# Binding a helical face of Helicobacter TsaE

A phenylalanine lies at the heart of this site on TsaE, the tRNA threonylcarbamoyladenosine biosynthesis protein of an unclassified Helicobacter. Its ring belongs to a hydrophobic patch with a polar rim, which a 90-residue minibinder faces with two of its helices. All structures and binding effects described here are computed, not measured in a laboratory.

Target sequence: MKKFCLKEDGLEALCAVMLTLESKIFLLVGDVGSGKSTLVQAFAKGFSARTSSPSFSFINEYEITKDNQTSKIYHYDLYFKDSPMHFLEIFECLQNEGFHFLEWGEAIESHLTDMGFKFAKIKIVEKEKDSRVYIIEEA

Starting binder: SKEERRRAILREQVELLKFIIVKFGRRQGADPKVLREMLEFLEDEPSLEELEKYIERQLKRTRKKADRRTYYVILFFARLIMEQDEKRRQ

Folding the sequences together gives this model.
């Protein structure tokens, strides 16, 4: 477990740590407005990512290029996504190479473990006006 | 009859599970023999309980990660589809 207290302009350091992890799937845990999307945007900015057309409306995609290899960032909004069709789309997308950020993904955490996916959980707690506490736990 | 409708619904659920097995199992690199055996078991149109027991038995002797992941994915969808559909009918 690693803990960080950061302002928004300090997120570059957190993203650098995330890149050292074996996990490329990140469960973002926090209340509405806690900064989950802000973290994804900071991570994408570090790659100078460009948005691409999503295959599914609740999964945003960013195209990235690093070291002459192309890859993607997938940003999931799983709020109220609980039908069989939603889960088919989620698990299909999770098989793609790239970085996966799941907002509201707590409900499938045990299933990801059972299925053998490696992931990290990032809990975000608003501390003060400009700062948040980030807690990283690898599964 | 009520029983005839129940069997028809079960058959539709089984066909969806077969689709999921092939789609995810092949992409995961699961052993083709594992996929075939699972599909053959589903031809008997098992109940959710029977399918859960089958998968639990297979997991006890399955080491390959791709095969294990396929079993867990099918278990997840079986529970989601068969329990959810039962609730909507009642």
């Amino acid at each position: 477990m690693k803990k960080f207290c950061l302002k928004e302009d300090g997120l570059e350091a957190l993203c650098a740590v995330m890149l050292t992890l074996e996990s490329k799937i990140f469960l973002l845990v926090g209340d509405v407005g806690s900064g989950k999307s802000t973290l994804v945007q900071a991570f994408a900015k570090g790659f100078s990512a460009r948005t691409s057309s999503p295959s599914f409306s609740f999964i945003n995609e960013y195209e990235i290029t690093k070291d002459n290899q192309t890859s993607k960032i997938y940003h999931y909004d799983l709020y109220f996504k609980d039908s069989p069709m939603h889960f088919l789309e989620i698990f299909e997308c999770l098989q793609n190479e790239g970085f996966h950020f799941l907002e509201w993904g707590e409900a499938i955490e045990s299933h990801l473990t059972d299925m053998g996916f490696k992931f990290a959980k990032i809990k975000i707690v608003e501390k003060e006006k400009d700062s948040r506490v980030y807690i990283i736990e690898e599964a | 009859s009520k029983e005839e409708r129940r069997r028809a619904i079960l058959r539709e659920q089984v066909e969806l599970l077969k689709f999921i097995i092939v789609k995810f199992g092949r992409r995961q690199g699961a052993d083709p023999k594992v996929l075939r055996e699972m599909l053959e078991f589903l031809e008997d149109e098992p109940s959710l309980e029977e399918l859960e027991k089958y998968i639990e038995r297979q997991l006890k002797r399955t080491r390959k990660k791709a095969d294990r992941r396929t079993y867990y994915v099918i278990l997840f969808f079986a529970r989601l589809i068969m329990e959810q559909d039962e609730k909507r009918r009642q």

That phenylalanine is target Phe91. From binder helix 1, Phe24 rests against it, Ile20 meets target Leu88, Lys23 pairs with target Glu92, and Arg27 and Gln28 make hydrogen bonds around target Gln95. From helix 4, Phe76, Phe77, Leu80 and Ile81 together cover target Pro84, Phe87, Leu88 and Phe91, while Arg69, Tyr72 and Val73 gather around target Met115.

Each candidate carries swaps in the binder and is compared with its parent, the best design so far.

## 1. p.Arg27His + p.Phe76Thr

Computationally, the binder carrying p.Arg27His + p.Phe76Thr binds far less favorably than the parent. In the parent, Arg27 hydrogen-bonds to target Asn96 and the Gln95 backbone, and Phe76 lies against target Phe87, Phe91, His111 and Met115. The shorter replacements may fail to reach these partners, but the candidate cannot be placed reliably on the target, and neither swap is kept.

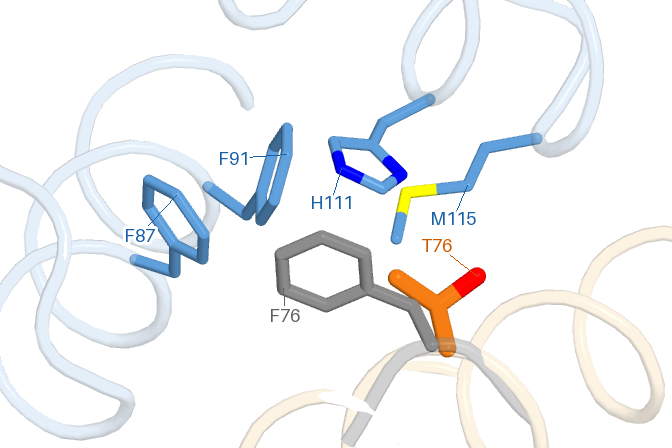
Binder p.Phe76Thr, with the old side chain gray, the new one orange, and target Phe87, Phe91, His111 and Met115 blue. These views use one predicted model apiece and draw its polar contacts as dashes; only those that persist from model to model count as bonds in the text.

## 2. p.Ala66Ser + p.Val73Thr

Modelling p.Ala66Ser + p.Val73Thr suggests better binding, and both swaps are carried forward. Binder position 66 has no stable contact before or after. Thr73 only grazes target Met115, against which valine packs, and binder Phe24 loses contact with target Gln95. Both swaps add a hydroxyl to helix 4, but the contacts do not explain the gain.

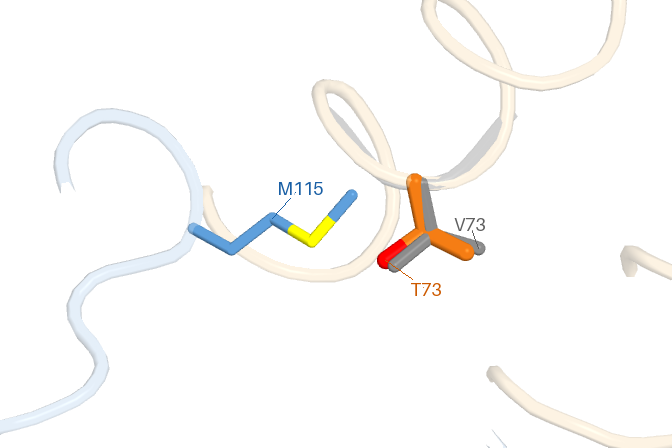
Binder p.Val73Thr beside target Met115.

## 3. p.Ile20Leu

The p.Ile20Leu swap is predicted to strengthen the interaction, and it joins the parent. Both isomers touch target Leu88, and binder Lys23 now does too. Leucine branches farther from the backbone and generally suits helices better, which may let helix 1 settle more comfortably against the patch.

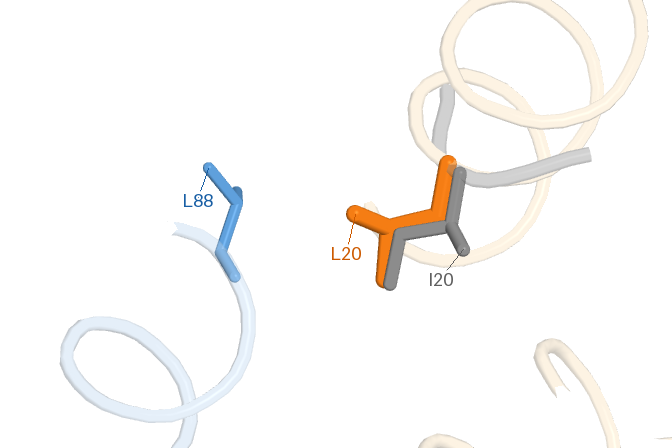
Binder p.Ile20Leu beside target Leu88.

## 4. p.Arg69Phe + p.Leu80Met

With p.Arg69Phe + p.Leu80Met, the binder is expected to rank far below the parent. Arg69 hydrogen-bonds to the backbone of target Met115 and Gly116, which a phenyl ring cannot do, and Leu80 rests on target Pro84 and Phe87. No dependable bound arrangement emerges, so the fit of the new side chains is unknown.

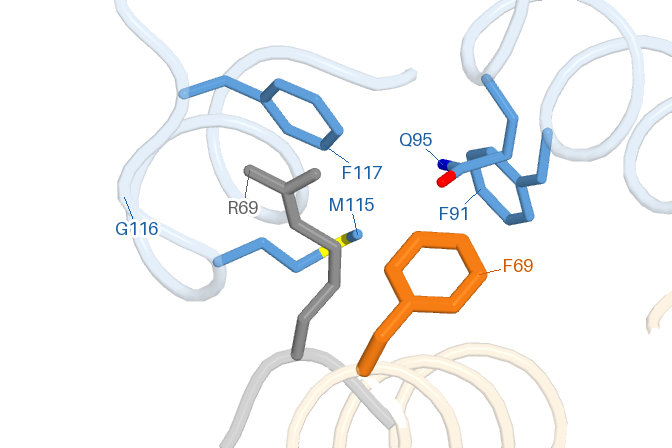
Binder p.Arg69Phe with target Phe91, Gln95, Met115, Gly116 and Phe117.

## 5. p.Lys2Arg + p.Gln28Tyr

Against the target, p.Lys2Arg + p.Gln28Tyr makes for a better predicted binder, which becomes the parent. Binder position 2 makes no lasting contact either way. Gln28 by now only brushes target Gln95, whereas Tyr28 packs against it, and binder Arg69 gains a hydrogen bond to the same residue. The ring may help position the target's amide, although neither swap is tested alone.

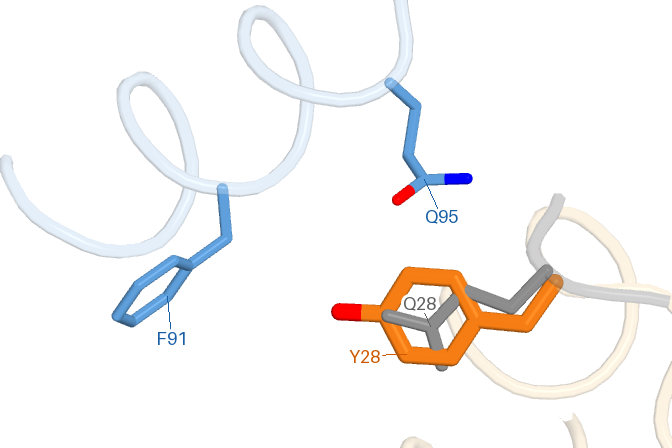
Binder p.Gln28Tyr with target Phe91 and Gln95.

## 6. p.Ile9Arg

The p.Ile9Arg mutant is expected to bind much as the parent does. Neither side chain engages the target from this early part of helix 1, which probably explains why the added charge matters little. The parent stays.

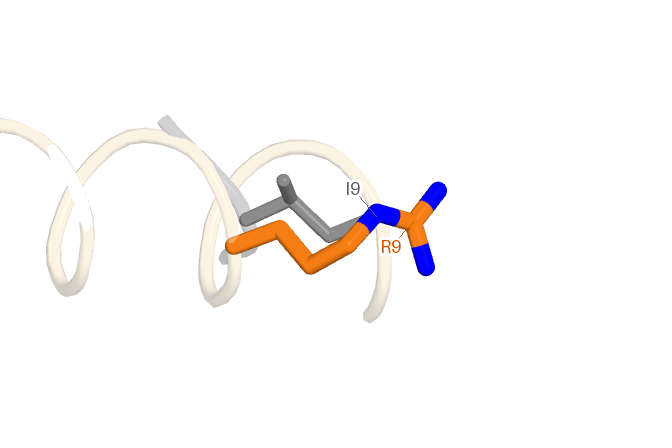
Binder p.Ile9Arg, with no target residue close enough to draw.

## 7. p.Gln84Asp

Computationally, the binder carrying p.Gln84Asp binds comparably to the parent. Binder Gln84 just skims target Asp82 and Pro84, and the shorter aspartate holds no contact. This marginal touch appears dispensable, and the swap is not adopted.

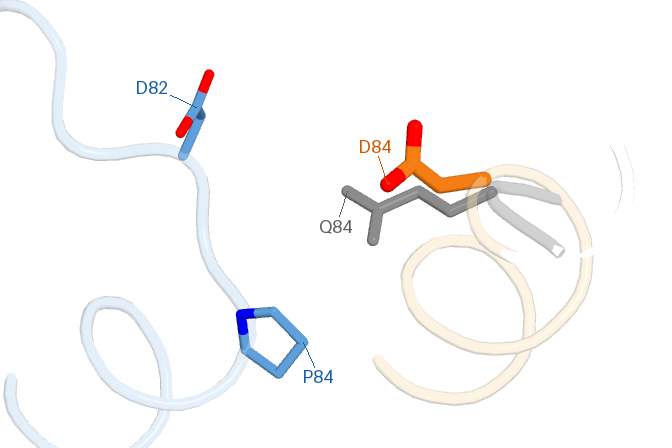
Binder p.Gln84Asp with target Asp82 and Pro84.

## 8. p.Ala8Arg + p.Lys60Arg

Modelling p.Ala8Arg + p.Lys60Arg suggests essentially unchanged binding, so the parent stands. These positions, in binder helices 1 and 3, lie outside the interface, and even arginine's long reach finds no regular partner.

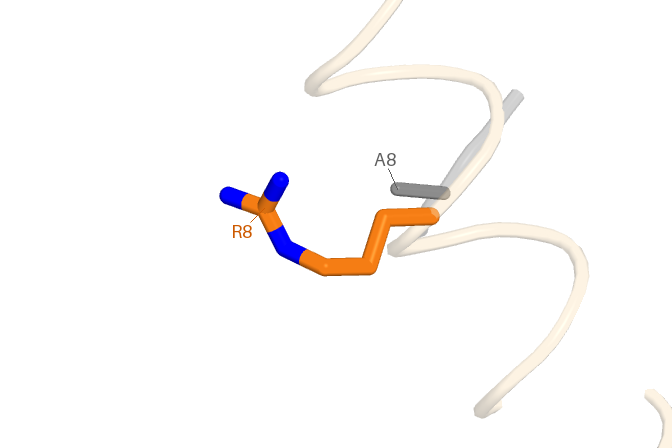
Binder p.Ala8Arg, with no target residue nearby.

## 9. p.Ile9Arg + p.Gln13Met

The pair p.Ile9Arg + p.Gln13Met is predicted to leave the interaction about as it is. One swap adds charge to helix 1 and the other removes an amide, but neither position holds the target before or after. Neither is retained.

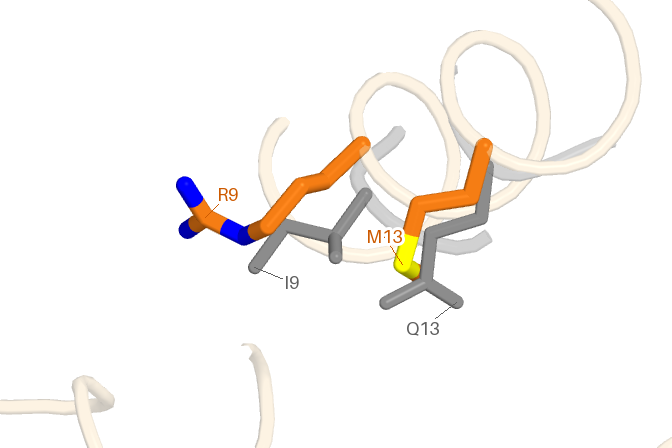
Binder p.Ile9Arg + p.Gln13Met, with no target residue in range.

## 10. p.Gln13Met + p.Arg69Met

With p.Gln13Met + p.Arg69Met, the binder is expected to rank below the parent. Met69 still touches target Met115 but gives up arginine's contact with Phe117 and its hydrogen bonds to Gln95 and the target backbone. Binder Tyr72 and Phe76 lose target Met115, and binder Arg27 loses its bond to target Asn96. New contacts, from Tyr28 to target Met115 and Phe76 to target Ile108, evidently do not compensate. Because binder Met13 stays clear of the target and is tolerated in candidate 9, the missing arginine is the likelier cause.

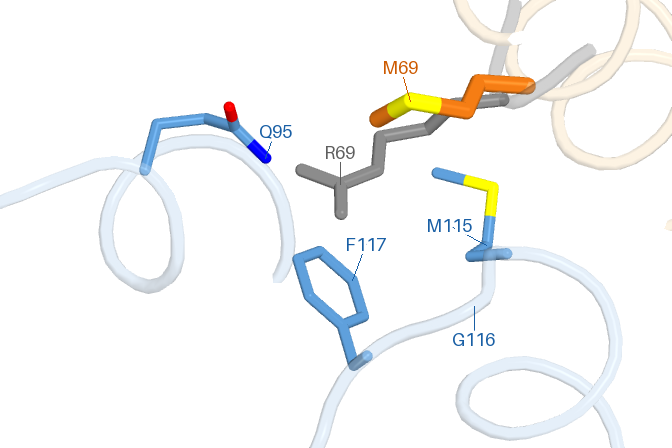
Binder p.Arg69Met with target Gln95, Met115, Gly116 and Phe117.

## 11. p.Phe24Leu + p.Leu80Pro

Against the target, p.Phe24Leu + p.Leu80Pro makes for a far worse predicted binder. Leu24 keeps the ring's partners, target Leu88, Phe91 and Glu92, and binder Phe76 gains target Ile108. Pro80, however, loses leucine's hold on target Pro84 and Phe87. Proline also lacks the backbone NH that a helix uses for hydrogen bonding and may distort helix 4, though a cost from the smaller Leu24 remains possible.

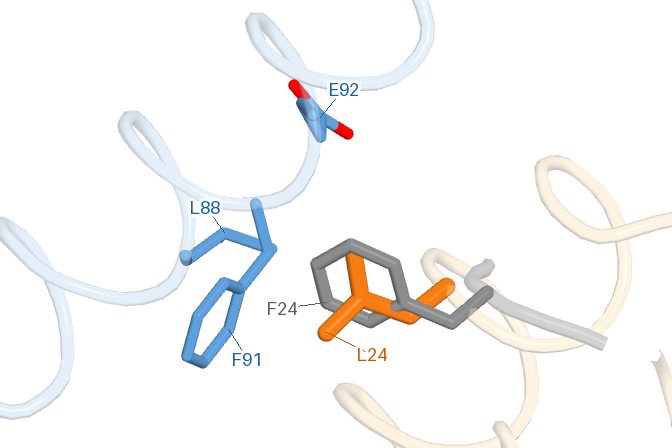
Binder p.Phe24Leu with target Leu88, Phe91 and Glu92.

## 12. p.Tyr28Phe

The p.Tyr28Phe mutant is expected to bind far less avidly than the parent. The ring still meets target Gln95 and now reaches Met115 as well. Yet binder Arg69 loses its hydrogen bond to target Gln95, and binder Tyr72 loses target Met115. Only a hydroxyl is removed, so a polar tip, which the original glutamine also has, may help organize this rim. No hydrogen bond from that hydroxyl to the target is seen, leaving the mechanism uncertain.

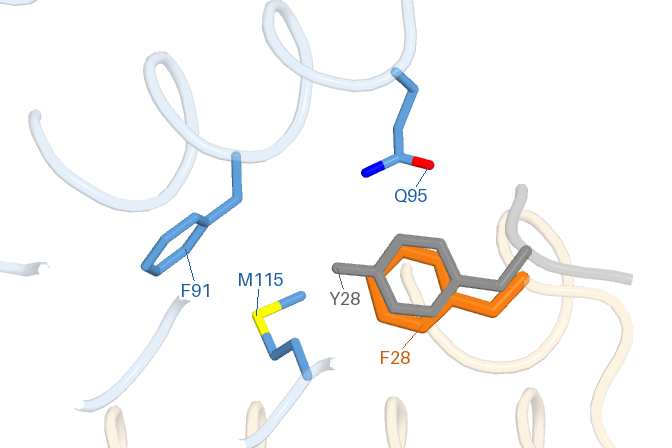
Binder p.Tyr28Phe with target Phe91, Gln95 and Met115.

## 13. p.Lys60Arg

Computationally, the binder carrying p.Lys60Arg binds on a par with the parent, which remains in place. The swap preserves a positive charge on helix 3, where neither residue engages the target, in keeping with candidate 8.

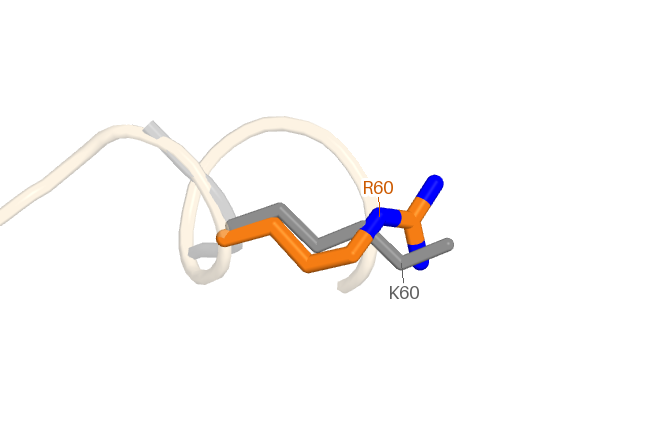
Binder p.Lys60Arg, with no target residue near enough to show.

## 14. p.Phe77Gln + p.Leu80Phe

Modelling p.Phe77Gln + p.Leu80Phe suggests much poorer binding. Phe77 spans target Pro84, Phe87, Leu88 and Phe91, whereas Gln77 merely grazes Pro84 and Leu88. Phe80 keeps target Pro84 but loses Phe87. Binder Tyr72 and Phe76 gain target His111 and Pro84 respectively, while binder Lys23, Phe24 and Arg27 lose their respective links to target Leu88, Phe91 and Glu92. A polar amide on the hydrophobic patch, beside a bulkier neighbor, plausibly shifts the whole binder.

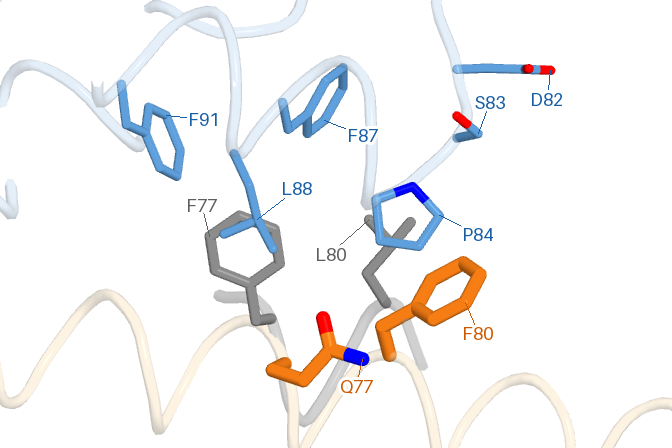
Binder p.Phe77Gln + p.Leu80Phe with target Asp82, Ser83, Pro84, Phe87, Leu88 and Phe91.

## 15. p.Phe24Met + p.Phe76Ala

The pair p.Phe24Met + p.Phe76Ala is predicted to weaken the interaction greatly. In the parent, these two rings meet target Phe91 from different helices. A flexible chain and a methyl group probably leave much of the patch uncovered, but the modelled complex is too uncertain to show new contacts.

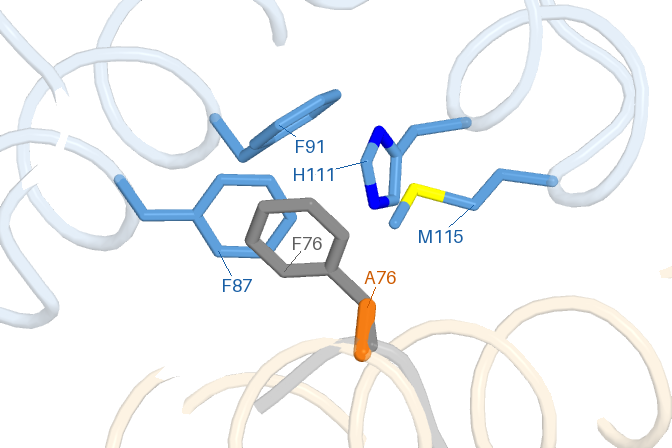
Binder p.Phe76Ala with target Phe87, Phe91, His111 and Met115.

## 16. p.Glu40Arg

With p.Glu40Arg, the binder is expected to rank alongside the parent, and the swap is set aside. The charge reversal falls on helix 2, where neither side chain has a steady partner on the target.

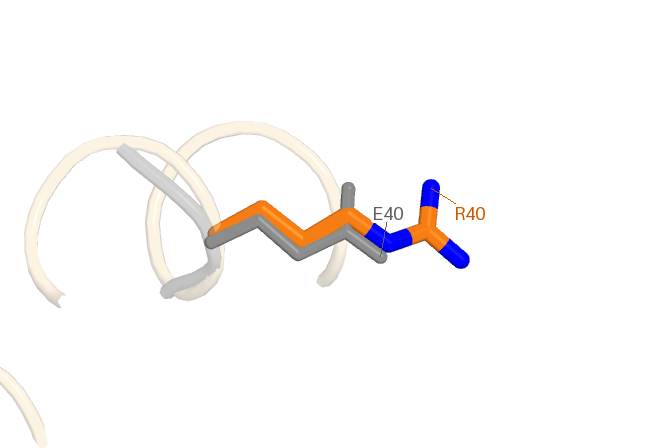
Binder p.Glu40Arg, with no target residue in the vicinity.

## 17. p.Leu20Phe + p.Phe76Leu

Against the target, p.Leu20Phe + p.Phe76Leu makes for a much worse predicted binder. Phe20 still meets target Leu88, while Leu76 retains target Phe91, His111 and Met115 but misses Phe87. Binder Lys23 adds packing against target Glu92, but binder Arg27, Arg69 and Phe77 lose their respective links to target Glu92, Gln95 and Pro84. Both positions stay hydrophobic, suggesting that shape matters at one or both.

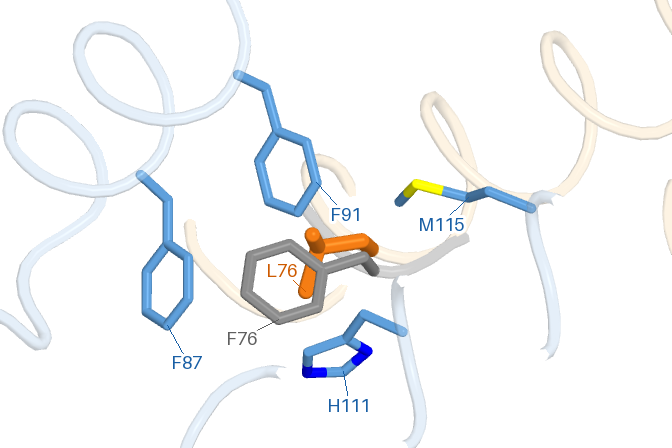
Binder p.Phe76Leu with target Phe87, Phe91, His111 and Met115.

## 18. p.Lys23Arg + p.Leu80Arg

The p.Lys23Arg + p.Leu80Arg mutant is expected to bind far less avidly than the parent. Arg23 preserves the salt bridge to target Glu92 but loses Leu88. Arg80 keeps target Phe87 and trades Pro84 for a hydrogen bond to the target's Ala107 backbone. Despite extra packing by binder Tyr28 and Phe76, hydrogen bonds vanish from Arg27 to target Asn96 and from Arg69 to target Gln95 and Gly116. Placing a charge against the hydrophobic patch may contribute to the loss.

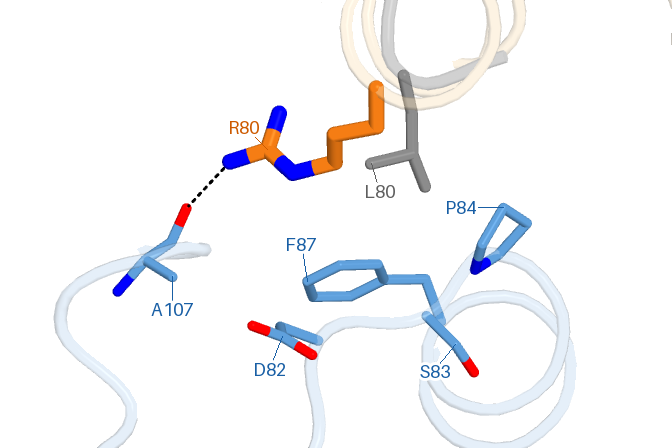
Binder p.Leu80Arg with target Asp82, Ser83, Pro84, Phe87 and Ala107.

## 19. p.Arg69Thr + p.Leu80Ser

Computationally, the binder carrying p.Arg69Thr + p.Leu80Ser binds far less favorably than the parent. Threonine is probably too short to reproduce arginine's bonds to target Gln95, Met115 and Gly116, and serine offers little nonpolar surface to target Pro84 and Phe87. No trustworthy placement is available to check either idea.

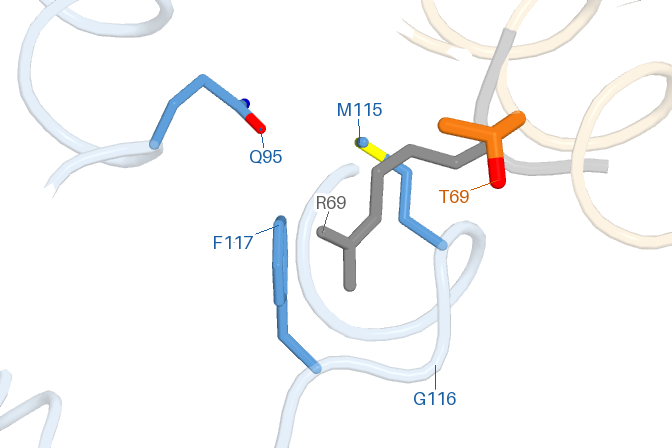
Binder p.Arg69Thr with target Gln95, Met115, Gly116 and Phe117.

## The resulting design

The best design is candidate 5, carrying p.Lys2Arg + p.Ile20Leu + p.Gln28Tyr + p.Ala66Ser + p.Val73Thr. It is predicted to bind far better than the starting binder, with a confidently modelled interface.

Final binder: SREERRRAILREQVELLKFLIVKFGRRYGADPKVLREMLEFLEDEPSLEELEKYIERQLKRTRKKSDRRTYYTILFFARLIMEQDEKRRQ

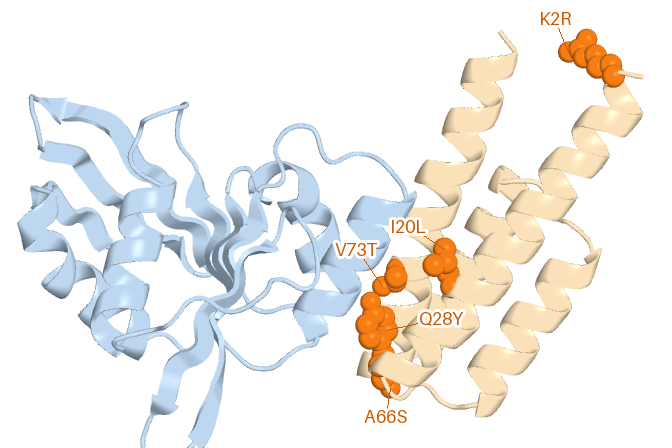
The final complex, with the target pale blue, the binder pale orange, and side chains that differ from the start as orange spheres.

## What this target asks of a binder

The predictions favor a closely fitted hydrophobic center, with binder Phe24, Phe76 and Phe77 around target Phe91, Leu20 on target Leu88, and Leu80 on target Pro84 and Phe87. Leucine outperforms isoleucine at position 20. Every candidate that replaces one of those rings or Leu80 fares far worse, although each carries two swaps, so individual costs are unresolved.

At the rim, they favor long side chains with polar ends. Binder Lys23 and Arg27 pair with target Glu92, Arg69 hydrogen-bonds to target Gln95 and the backbone of Met115 and Gly116, and Tyr28 rests against target Gln95. The preference for tyrosine over phenylalanine there is the largest effect traced to a single swap.

Swaps tried at binder positions 8, 9, 13, 40, 60 and 84 appear to matter little. The predictions argue against shrinking the central rings, putting proline or polar residues against the hydrophobic patch, and stripping the polar ends from binder positions 28 and 69.